Designing a minibinder against a DUF4168 domain

A lone tryptophan sits on a helix of the target, a DUF4168 domain-containing protein from Bacteroidota, in a site that mixes nonpolar side chains with arginines. The starting binder is an acidic chain of 84 residues in three helices, with a loop rich in aromatic residues between the first two. All structures here are computed, and every statement about binding is inferred from them without any measurement.

Target sequence: MKKNISLLLLALICMTALQAQESMAEQQARLDSSQRVLMKDSLQMTDAQVDTVFAIRNRHWEAIAAVRANSTITVAQQQEQFEMLKQETYAAMRTALGTTLFDRYTQLISSRAQRRNNANAAAPLTGANN

Starting binder: MIEELREFLQEMYEDYGNYDDFFDFPFDLIFEAAAKELSKLYKENDLDEELGKEIAEALEEFQKYMQKEIEEELKDLDDDDDDD

This is the structural model for those sequences.
Amino acid sequence: MKKNISLLLLALICMTALQAQESMAEQQARLDSSQRVLMKDSLQMTDAQVDTVFAIRNRHWEAIAAVRANSTITVAQQQEQFEMLKQETYAAMRTALGTTLFDRYTQLISSRAQRRNNANAAAPLTGANN
Amino acid sequence: MIEELREFLQEMYEDYGNYDDFFDFPFDLIFEAAAKELSKLYKENDLDEELGKEIAEALEEFQKYMQKEIEEELKDLDDDDDDD
């Protein structure tokens, strides 16, 4: 009896998380669409360059998530793998865009990351800063 | 226990932002990772019903938080594009 209820709750958590994931994927697609426009308009990227950037981005984040999920490595090993993945991704991006466009892309992303970090400081998820 | 879950989710969110700011924030991937980690925690605690309810609540709060962040990013993209 108690075990059956707990398994039903696990299934409910999974179904709820799946529904939330579908909503997050739709919102991410809106962001990606707006960013494609920005890359073309502000950085004068071609469609092929934008597609390549997104492919490299997707591969990068999937690799990062896999490293975070690996419970068989130490924190130090995890940090080493993150750094290696960053360097591989920077090299792929530099190759795909060339140095000048890569620098402009990096500057654009860095400024947006800074605005996001400032917003997090103002309205964190936890009440620790509030 | 719910506060500890909120702190875990906040730290995960900040780790992606602080550790790797090279690309735009992967909101959908972060949520997927959070859901997987908290489901694992539930299983490791013998499917404790109170923990399961708190996990579900924390994930819903996290989704809403991230939806607000996405809306702000979308506004920010409009402002950058729409200079005055």

That tryptophan, target Trp61, initially meets the binder's Tyr16, Asp20, Phe23, Pro26 and Leu29. Each mutant is made from the baseline, the best design so far, and compared with it. Changes are always in the binder, and target residues are identified as such.

(1) Glu37Lys reverses a charge in helix 2, where the glutamate has no lasting contact with the target. Predicted binding is essentially unchanged, and the baseline stays. The lysine finds no partner either, which probably explains why the charge matters little at this stage.

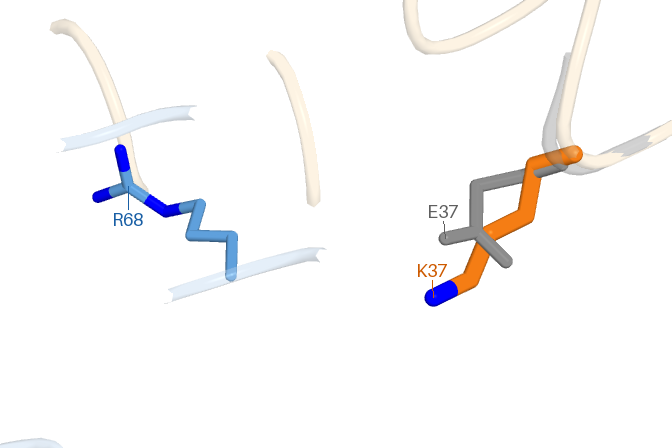
Glu37Lys near target Arg68, with the old side chain in gray, the new one in orange and the target in blue. These views use one predicted model apiece and draw its polar contacts as dashes; some don't hold up in repeat predictions, and the text doesn't count them.

(2) Leu74Ile alters a helix 3 residue lying against target Arg30 and Leu31. The mutant is predicted to bind more tightly and becomes the baseline. Isoleucine keeps the same partners, while nearby Leu77 now reaches target Leu38. Branching closer to the backbone may settle this nonpolar patch more snugly.

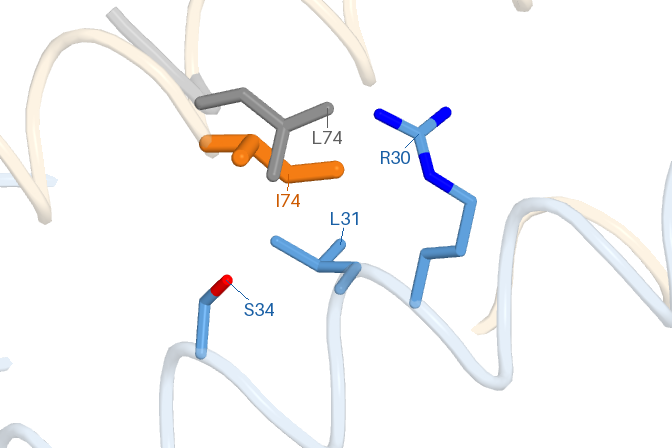
Leu74Ile with target Arg30, Leu31 and Ser34.

(3) Asp21Glu/Leu29Val/Phe31Leu/Glu69Asp spans the loop and helices 2 and 3. Leu29 rests on target Trp61 and Phe31 on target Ala20 and Met24, while both acids are peripheral. Predicted binding is weaker, so the changes are dropped. Val29 no longer reaches the tryptophan and Leu31 loses the methionine. This lost nonpolar contact may outweigh a new hydrogen bond from Asp69 to target Asn120.

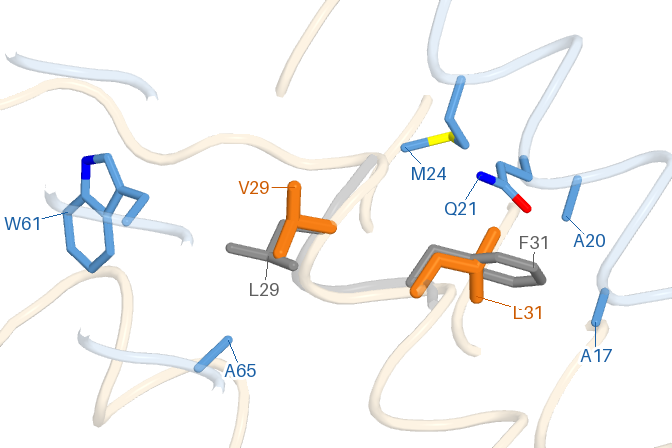
Phe31Leu and Leu29Val with target Ala20, Met24 and Trp61.

(4) Gln10Arg replaces a helix 1 residue that lies against target Leu125 and hydrogen-bonds to its backbone. There is no appreciable change in predicted binding, and glutamine is retained. Arginine only grazes the leucine, suggesting that this bond to a target loop contributes little.

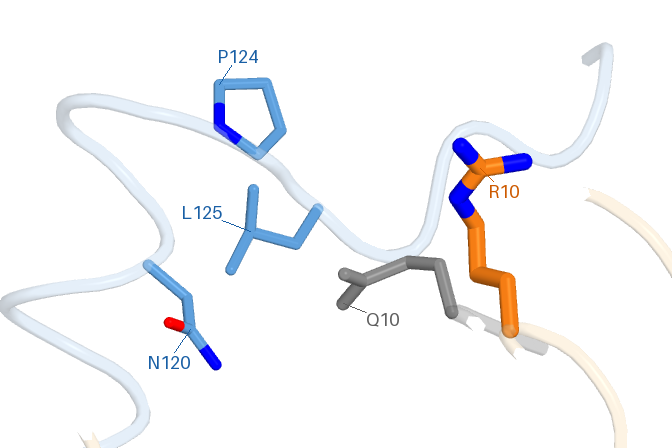
Gln10Arg with target Asn120, Pro124 and Leu125.

(5) Phe31Tyr/Ile70Thr/Leu77Asp makes three side chains more polar. Phe31 covers target Ala20 and Met24, Ile70 meets target Gln27, and Leu77 nestles among target Ser34, Gln35, Leu38 and Arg112. Predicted binding is much weaker, and the mutant is discarded. Tyr31 and Thr70 keep the old partners, but Asp77 trades its packing for a hydrogen bond to the serine and a salt bridge to the arginine. Stripping water from a carboxylate there may be costly, although no change is tested alone.

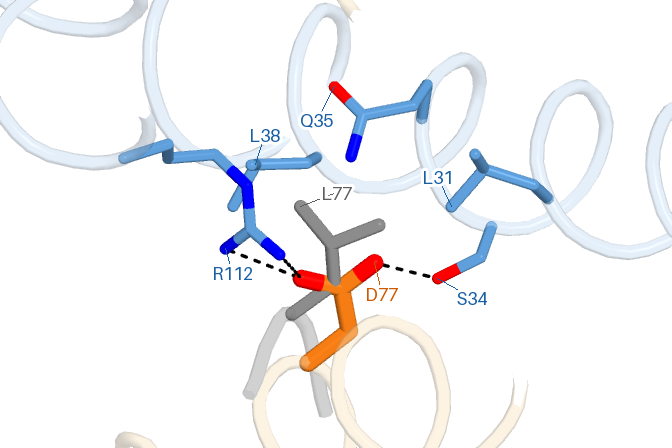
Leu77Asp with target Ser34, Gln35, Leu38 and Arg112.

(6) Asp28Glu/Leu47Phe/Phe62Tyr enlarges residues that touch, respectively, target Met24 and Gln28, target Ser6, and target Leu125. This mutant is predicted to bind more weakly and is set aside. Glu28 shifts from the glutamine to target Ala25, Phe47 keeps the serine, and Tyr62 leaves the leucine. The displaced contacts at 28 and 62 are plausible causes.

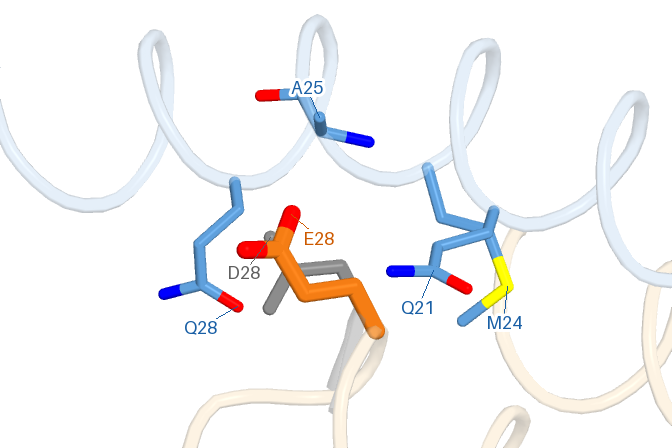
Asp28Glu with target Met24, Ala25 and Gln28.

(7) Gln67Phe substitutes a ring for a helix 3 amide that hydrogen-bonds to target Ser23. Predicted binding holds level, so the baseline stands. The ring lies along target Ser23, Met24 and Gln27, apparently making up for the lost bond and no more.

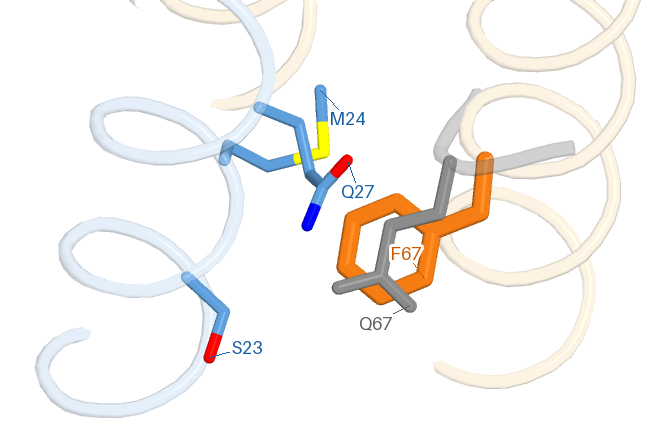
Gln67Phe with target Ser23, Met24 and Gln27.

(8) Asp20Glu/Phe23His/Leu59Val falls mainly in the loop, where Asp20 touches target Lys86 and Phe23 sits among target His60, Trp61, Thr89 and Met93. Leu59, in helix 3, just brushes target Ile13. The result is weaker predicted binding, and none of the changes is kept. Glu20 loses its contact, Val59 stays marginal, and His23 moves to target Ala113. The polar imidazole may be a poor substitute for a phenyl ring in that largely nonpolar pocket.

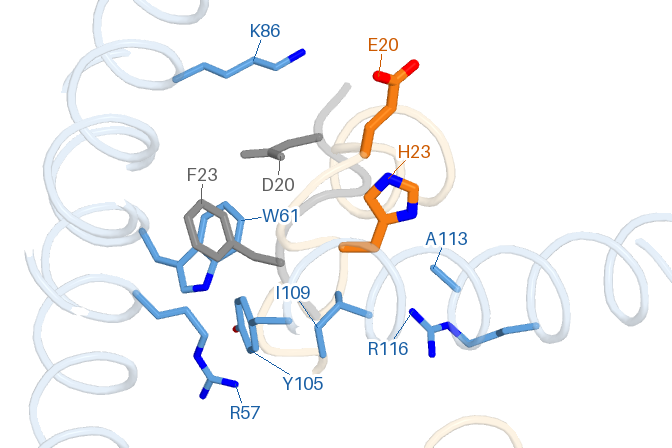
Phe23His and Asp20Glu with target Trp61, Lys86 and Ala113.

(9) Leu77Trp puts a much larger side chain where leucine meets target Ser34, Gln35, Leu38 and Arg112. The mutant is predicted to bind about as tightly as the baseline, which remains. The indole extends to target Leu31, Leu108 and Ile109, but the binder's Tyr13 and Tyr65 lose target Asn120. The position evidently accepts bulk without a net gain.

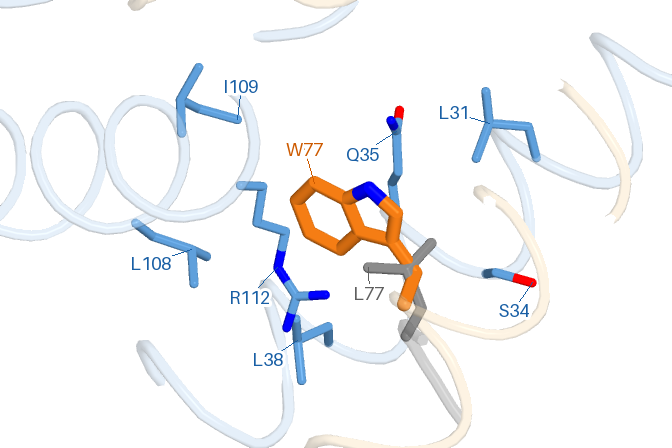
Leu77Trp with target Leu31, Leu38, Leu108, Ile109 and Arg112.

(10) Asp21Leu/Asp24Pro/Asp81Ser removes three acids. In the loop, Asp21 skims target Ile109, Ser110 and Ala113, and Asp24 hydrogen-bonds to target Gln35; in helix 3, Asp81 lies near target Asp41. Predicted binding is stronger, and all three changes enter the baseline. Leu21 settles against target Lys86, Thr89 and Tyr90, Pro24 meets target Gln35, Phe54 and Arg57, and Ser81 makes no contact. Nonpolar burial, a stiffer loop and relief of charge repulsion could each contribute.

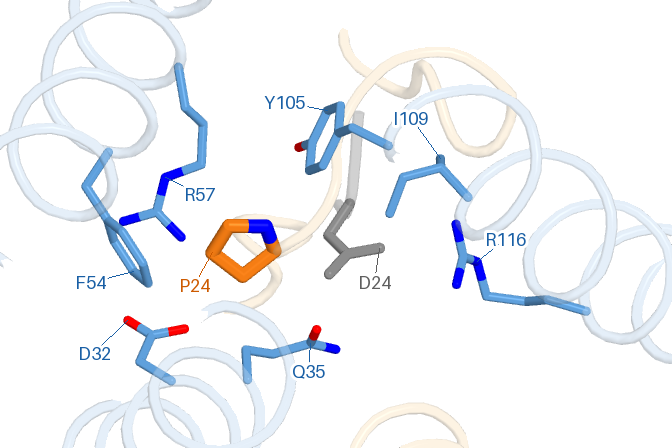
Asp24Pro with target Gln35, Phe54 and Arg57.

(11) Met12Val/Phe25Pro/Phe27Tyr/Glu73Asp touches every helix and the loop. Met12 lies against target Arg68, and the backbones of both phenylalanines bond to target Gln28. Phe27 and Glu73 contact target Leu31, and Glu73 also pairs with target Arg112. Predicted binding is stronger, making this mutant the baseline. Val12 keeps its partner, Pro25 makes only glancing contact, and Tyr27 and Asp73 both engage target Arg116. The proline may help shape the loop, since Leu21 now reaches target Met93 and Phe22 reaches target Ile56.

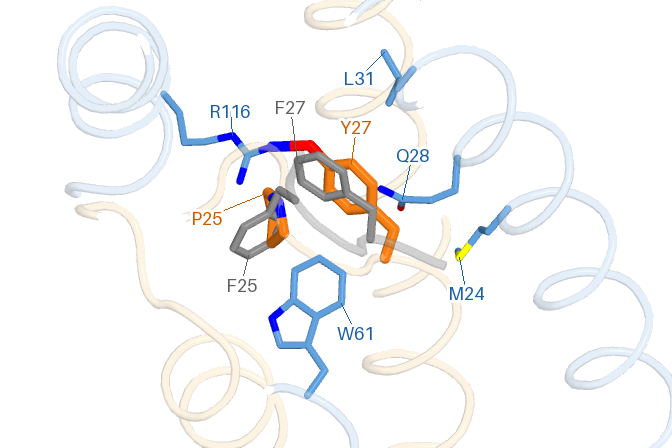
Phe27Tyr and Phe25Pro with target Gln28, Leu31, Trp61 and Arg116.

(12) Asp20Ala/Phe31Tyr/Ile70Gly changes a loop acid at the fringe of the site, the ring over target Ala17, Ala20 and Met24, and a helix 3 residue against target Met24 and Gln27. The mutant is predicted to bind more tightly and takes over as the baseline. Tyr31 keeps the same partners, Ala20 and Gly70 of the binder make little contact, and Tyr27 loses its hydrogen bonds, so the contacts offer no clear explanation. Tyr31 also appears in mutant 5, which suggests that the other changes caused the loss there.

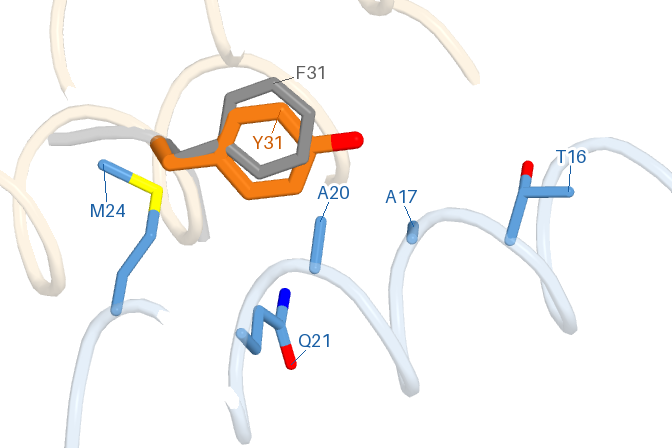
Phe31Tyr with target Ala17, Ala20 and Met24.

(13) Tyr13Ile/Glu37Gln/Tyr65Leu removes two rings near target Leu125, with Tyr65 the more closely engaged. It also neutralizes Glu37, which now forms a salt bridge with target Arg68. Weaker predicted binding leaves the baseline in place. None of the new side chains holds a contact, so either the lost packing or the lost bridge could be responsible. Unlike in mutant 1, Glu37 has a partner to lose.

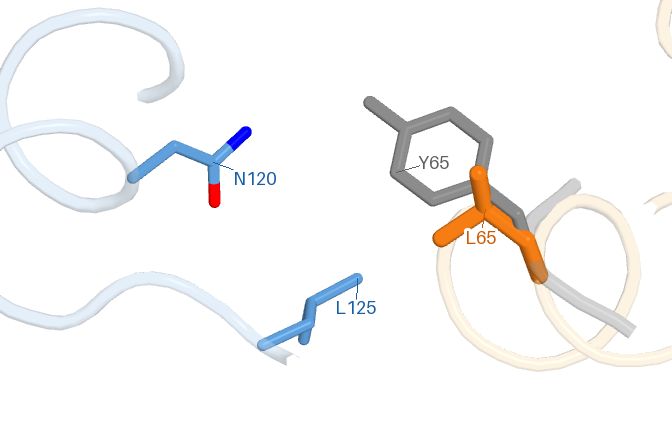
Tyr65Leu with target Asn120 and Leu125.

(14) Leu21Ala/Tyr27Phe/Ala35Glu/Asp76Glu includes the loop leucine now enclosed by target Thr89, Tyr90, Met93 and Phe102. Tyr27 rests on target Leu31, Ala35 is close to target Ala17, and Asp76 pairs with target Arg112 and Arg115. This combination is predicted to bind far more weakly and is not adopted. Phe27 keeps its partner and Glu35 meets the alanine, but Ala21 touches only target His60 and Tyr90, and Glu76 loses its salt bridges. An underfilled pocket and broken charge pairing are the likely costs.

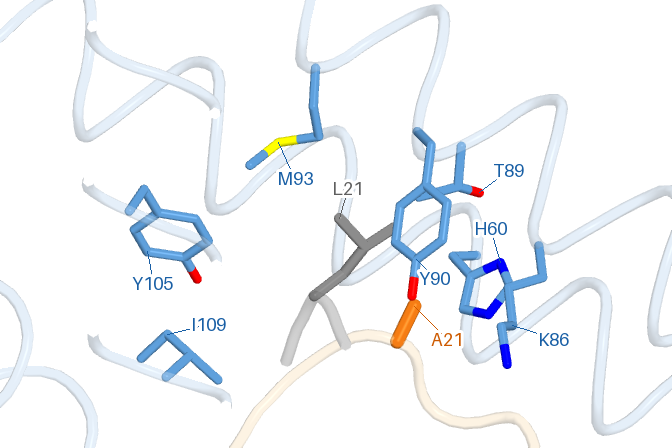
Leu21Ala with target His60, Thr89, Tyr90 and Met93.

(15) Tyr19Asn/Leu29Phe/Ala33Val alters a loop ring on target Ala113, the leucine on target Trp61, and a helix 2 alanine with no partner. Predicted binding is weaker, and the baseline is unchanged. Phe29 adds target Ala65, which Val33 grazes, and Asn19 bonds to target His60. Meanwhile Asn18 loses that histidine and Leu21 loses target Met93, hinting at a less favorable loop arrangement.

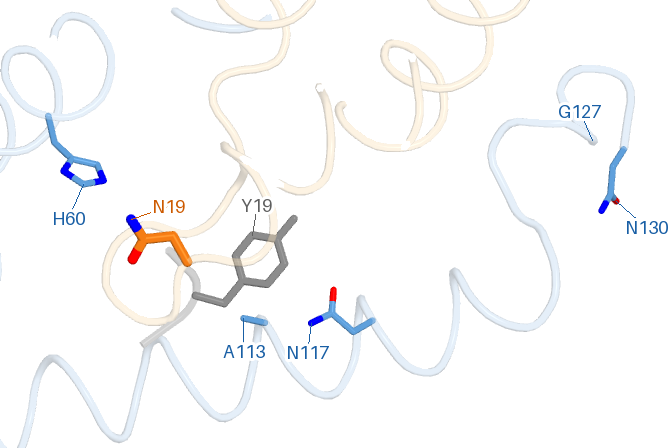
Tyr19Asn with target His60 and Ala113.

(16) Tyr16Phe/Leu77Phe/Asp80Leu makes the interface more hydrophobic. Tyr16 lies along target Ile64, Ala65 and Arg68, Leu77 meets target Ser34, Gln35 and Arg112, and Asp80 pairs with target Arg112 and Arg115. The mutant is predicted to bind more weakly and is passed over. Phe16 gains target Trp61, and Phe77 and Leu80 both reach target Leu38. Since position 77 tolerates tryptophan, the loss of the Asp80 salt bridges is a likelier cause than bulk at 77.

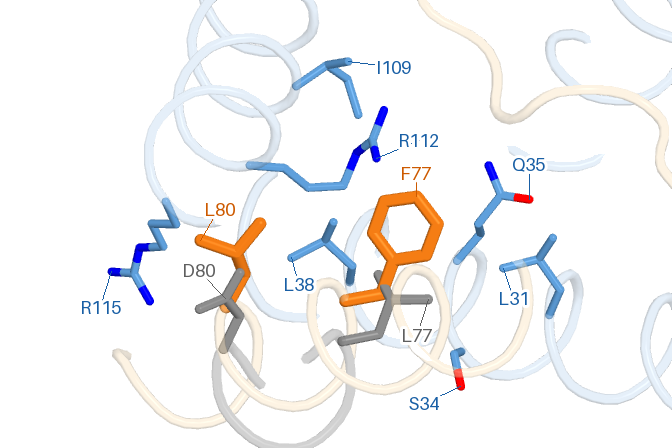
Leu77Phe and Asp80Leu with target Leu38, Ile109, Arg112 and Arg115.

(17) Pro26Asp/Ile55Ala/Glu71Gln replaces the loop proline on target Trp61 and two helix 3 residues. Ile55 lightly contacts target Ile13, while Glu71 bonds to target Gln27 and pairs with target Arg30. Predicted binding is much weaker, so the baseline is kept. Asp26 lies against the tryptophan and target Gln28, Ala55 remains marginal, and Gln71 loses both polar links. A carboxylate is probably a poor replacement for proline's rigid, nonpolar ring, though the lost salt bridge may matter too.

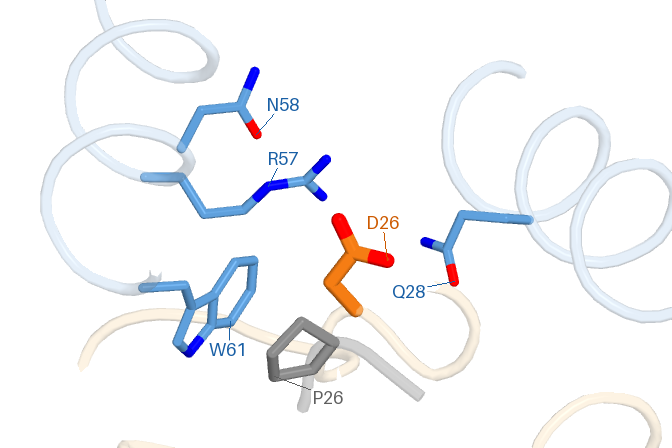
Pro26Asp with target Gln28, Arg57 and Trp61.

(18) Phe23Tyr/Leu29Met/Glu37Leu/Asp76Ser changes two nonpolar residues and two acids. Phe23 now lies against target Arg112, Ala113 and Arg116, and Leu29 against target Trp61. Glu37 pairs with target Arg68, and Asp76 with target Arg112 and Arg115. With weaker predicted binding, the mutant is not carried forward. Tyr23 and Met29 keep the old partners, whereas Leu37 and Ser76 still touch arginines but cannot balance their charge, which may account for the decline.

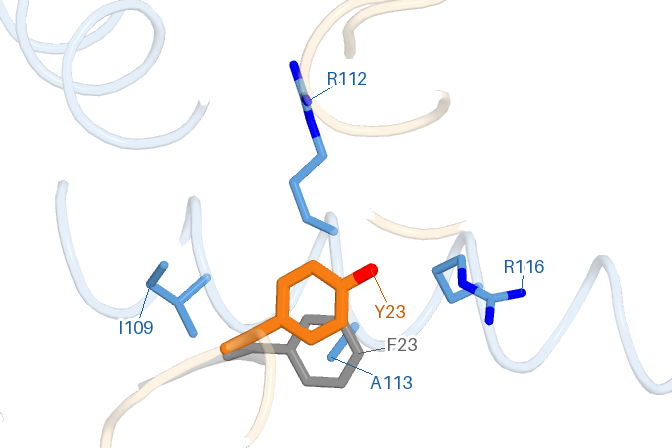
Phe23Tyr with target Arg112, Ala113 and Arg116.

(19) Glu69Tyr exchanges a helix 3 acid that forms a salt bridge with target Arg116 and a hydrogen bond with target Asn120. Predicted binding is weaker, and glutamate stays. The ring lies against both residues and target Leu125, and Glu72 takes up a bridge to the arginine. Neither seems to repay the loss of the original polar links.

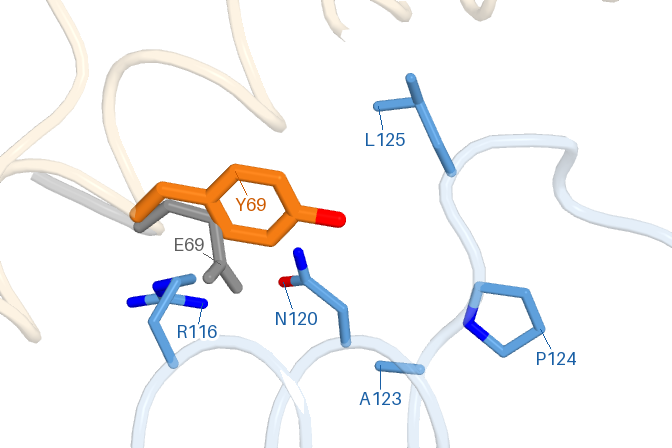
Glu69Tyr with target Arg116, Asn120 and Leu125.

The best design is mutant 12, which accumulates Met12Val/Asp20Ala/Asp21Leu/Asp24Pro/Phe25Pro/Phe27Tyr/Phe31Tyr/Ile70Gly/Glu73Asp/Leu74Ile/Asp81Ser. It is predicted to bind far more tightly than the starting design, and its modelled interface is assigned high confidence.

Final binder: MIEELREFLQEVYEDYGNYALFFPPPYDLIYEAAAKELSKLYKENDLDEELGKEIAEALEEFQKYMQKEGEEDIKDLDDDSDDD

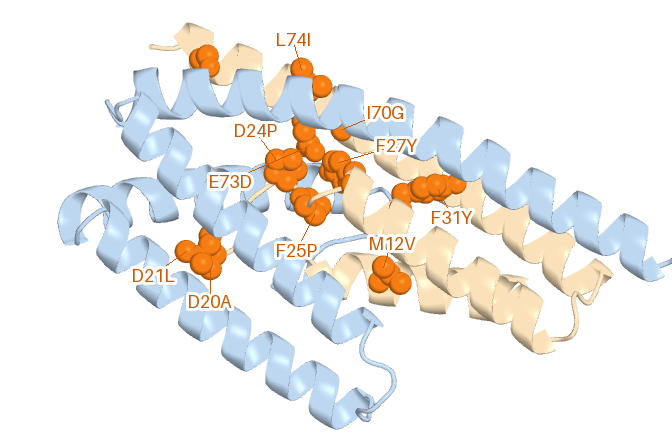
The final complex, with the target in pale blue, the binder in pale orange and side chains that differ from the start as orange spheres.

For this target, the predictions favor a proline-rich loop that places nonpolar side chains in the pocket around target Thr89, Tyr90 and Met93, with leucine at binder position 21 and phenylalanine at 22. Pro26 and Leu29 cover target Trp61, an aromatic ring at 31 covers target Ala20 and Met24, and Ile74 fits against target Arg30 and Leu31. Position 77 suits a hydrophobic residue, with no predicted advantage from enlarging leucine to tryptophan.

Around these contacts, the predictions favor acids facing the target's arginines: Glu37 for Arg68, Glu69 and Asp73 for Arg116, Glu71 for Arg30, and Asp76 and Asp80 for Arg112 and Arg115. They disfavor acids at 21, 26 or 77, smaller side chains at 21 or 29, and giving up established salt bridges for extra hydrophobic surface. Only the preferences for Ile74 and Glu69 and the tolerance of Trp77 rest on single changes; the others are inferred from combined mutants and modelled contacts.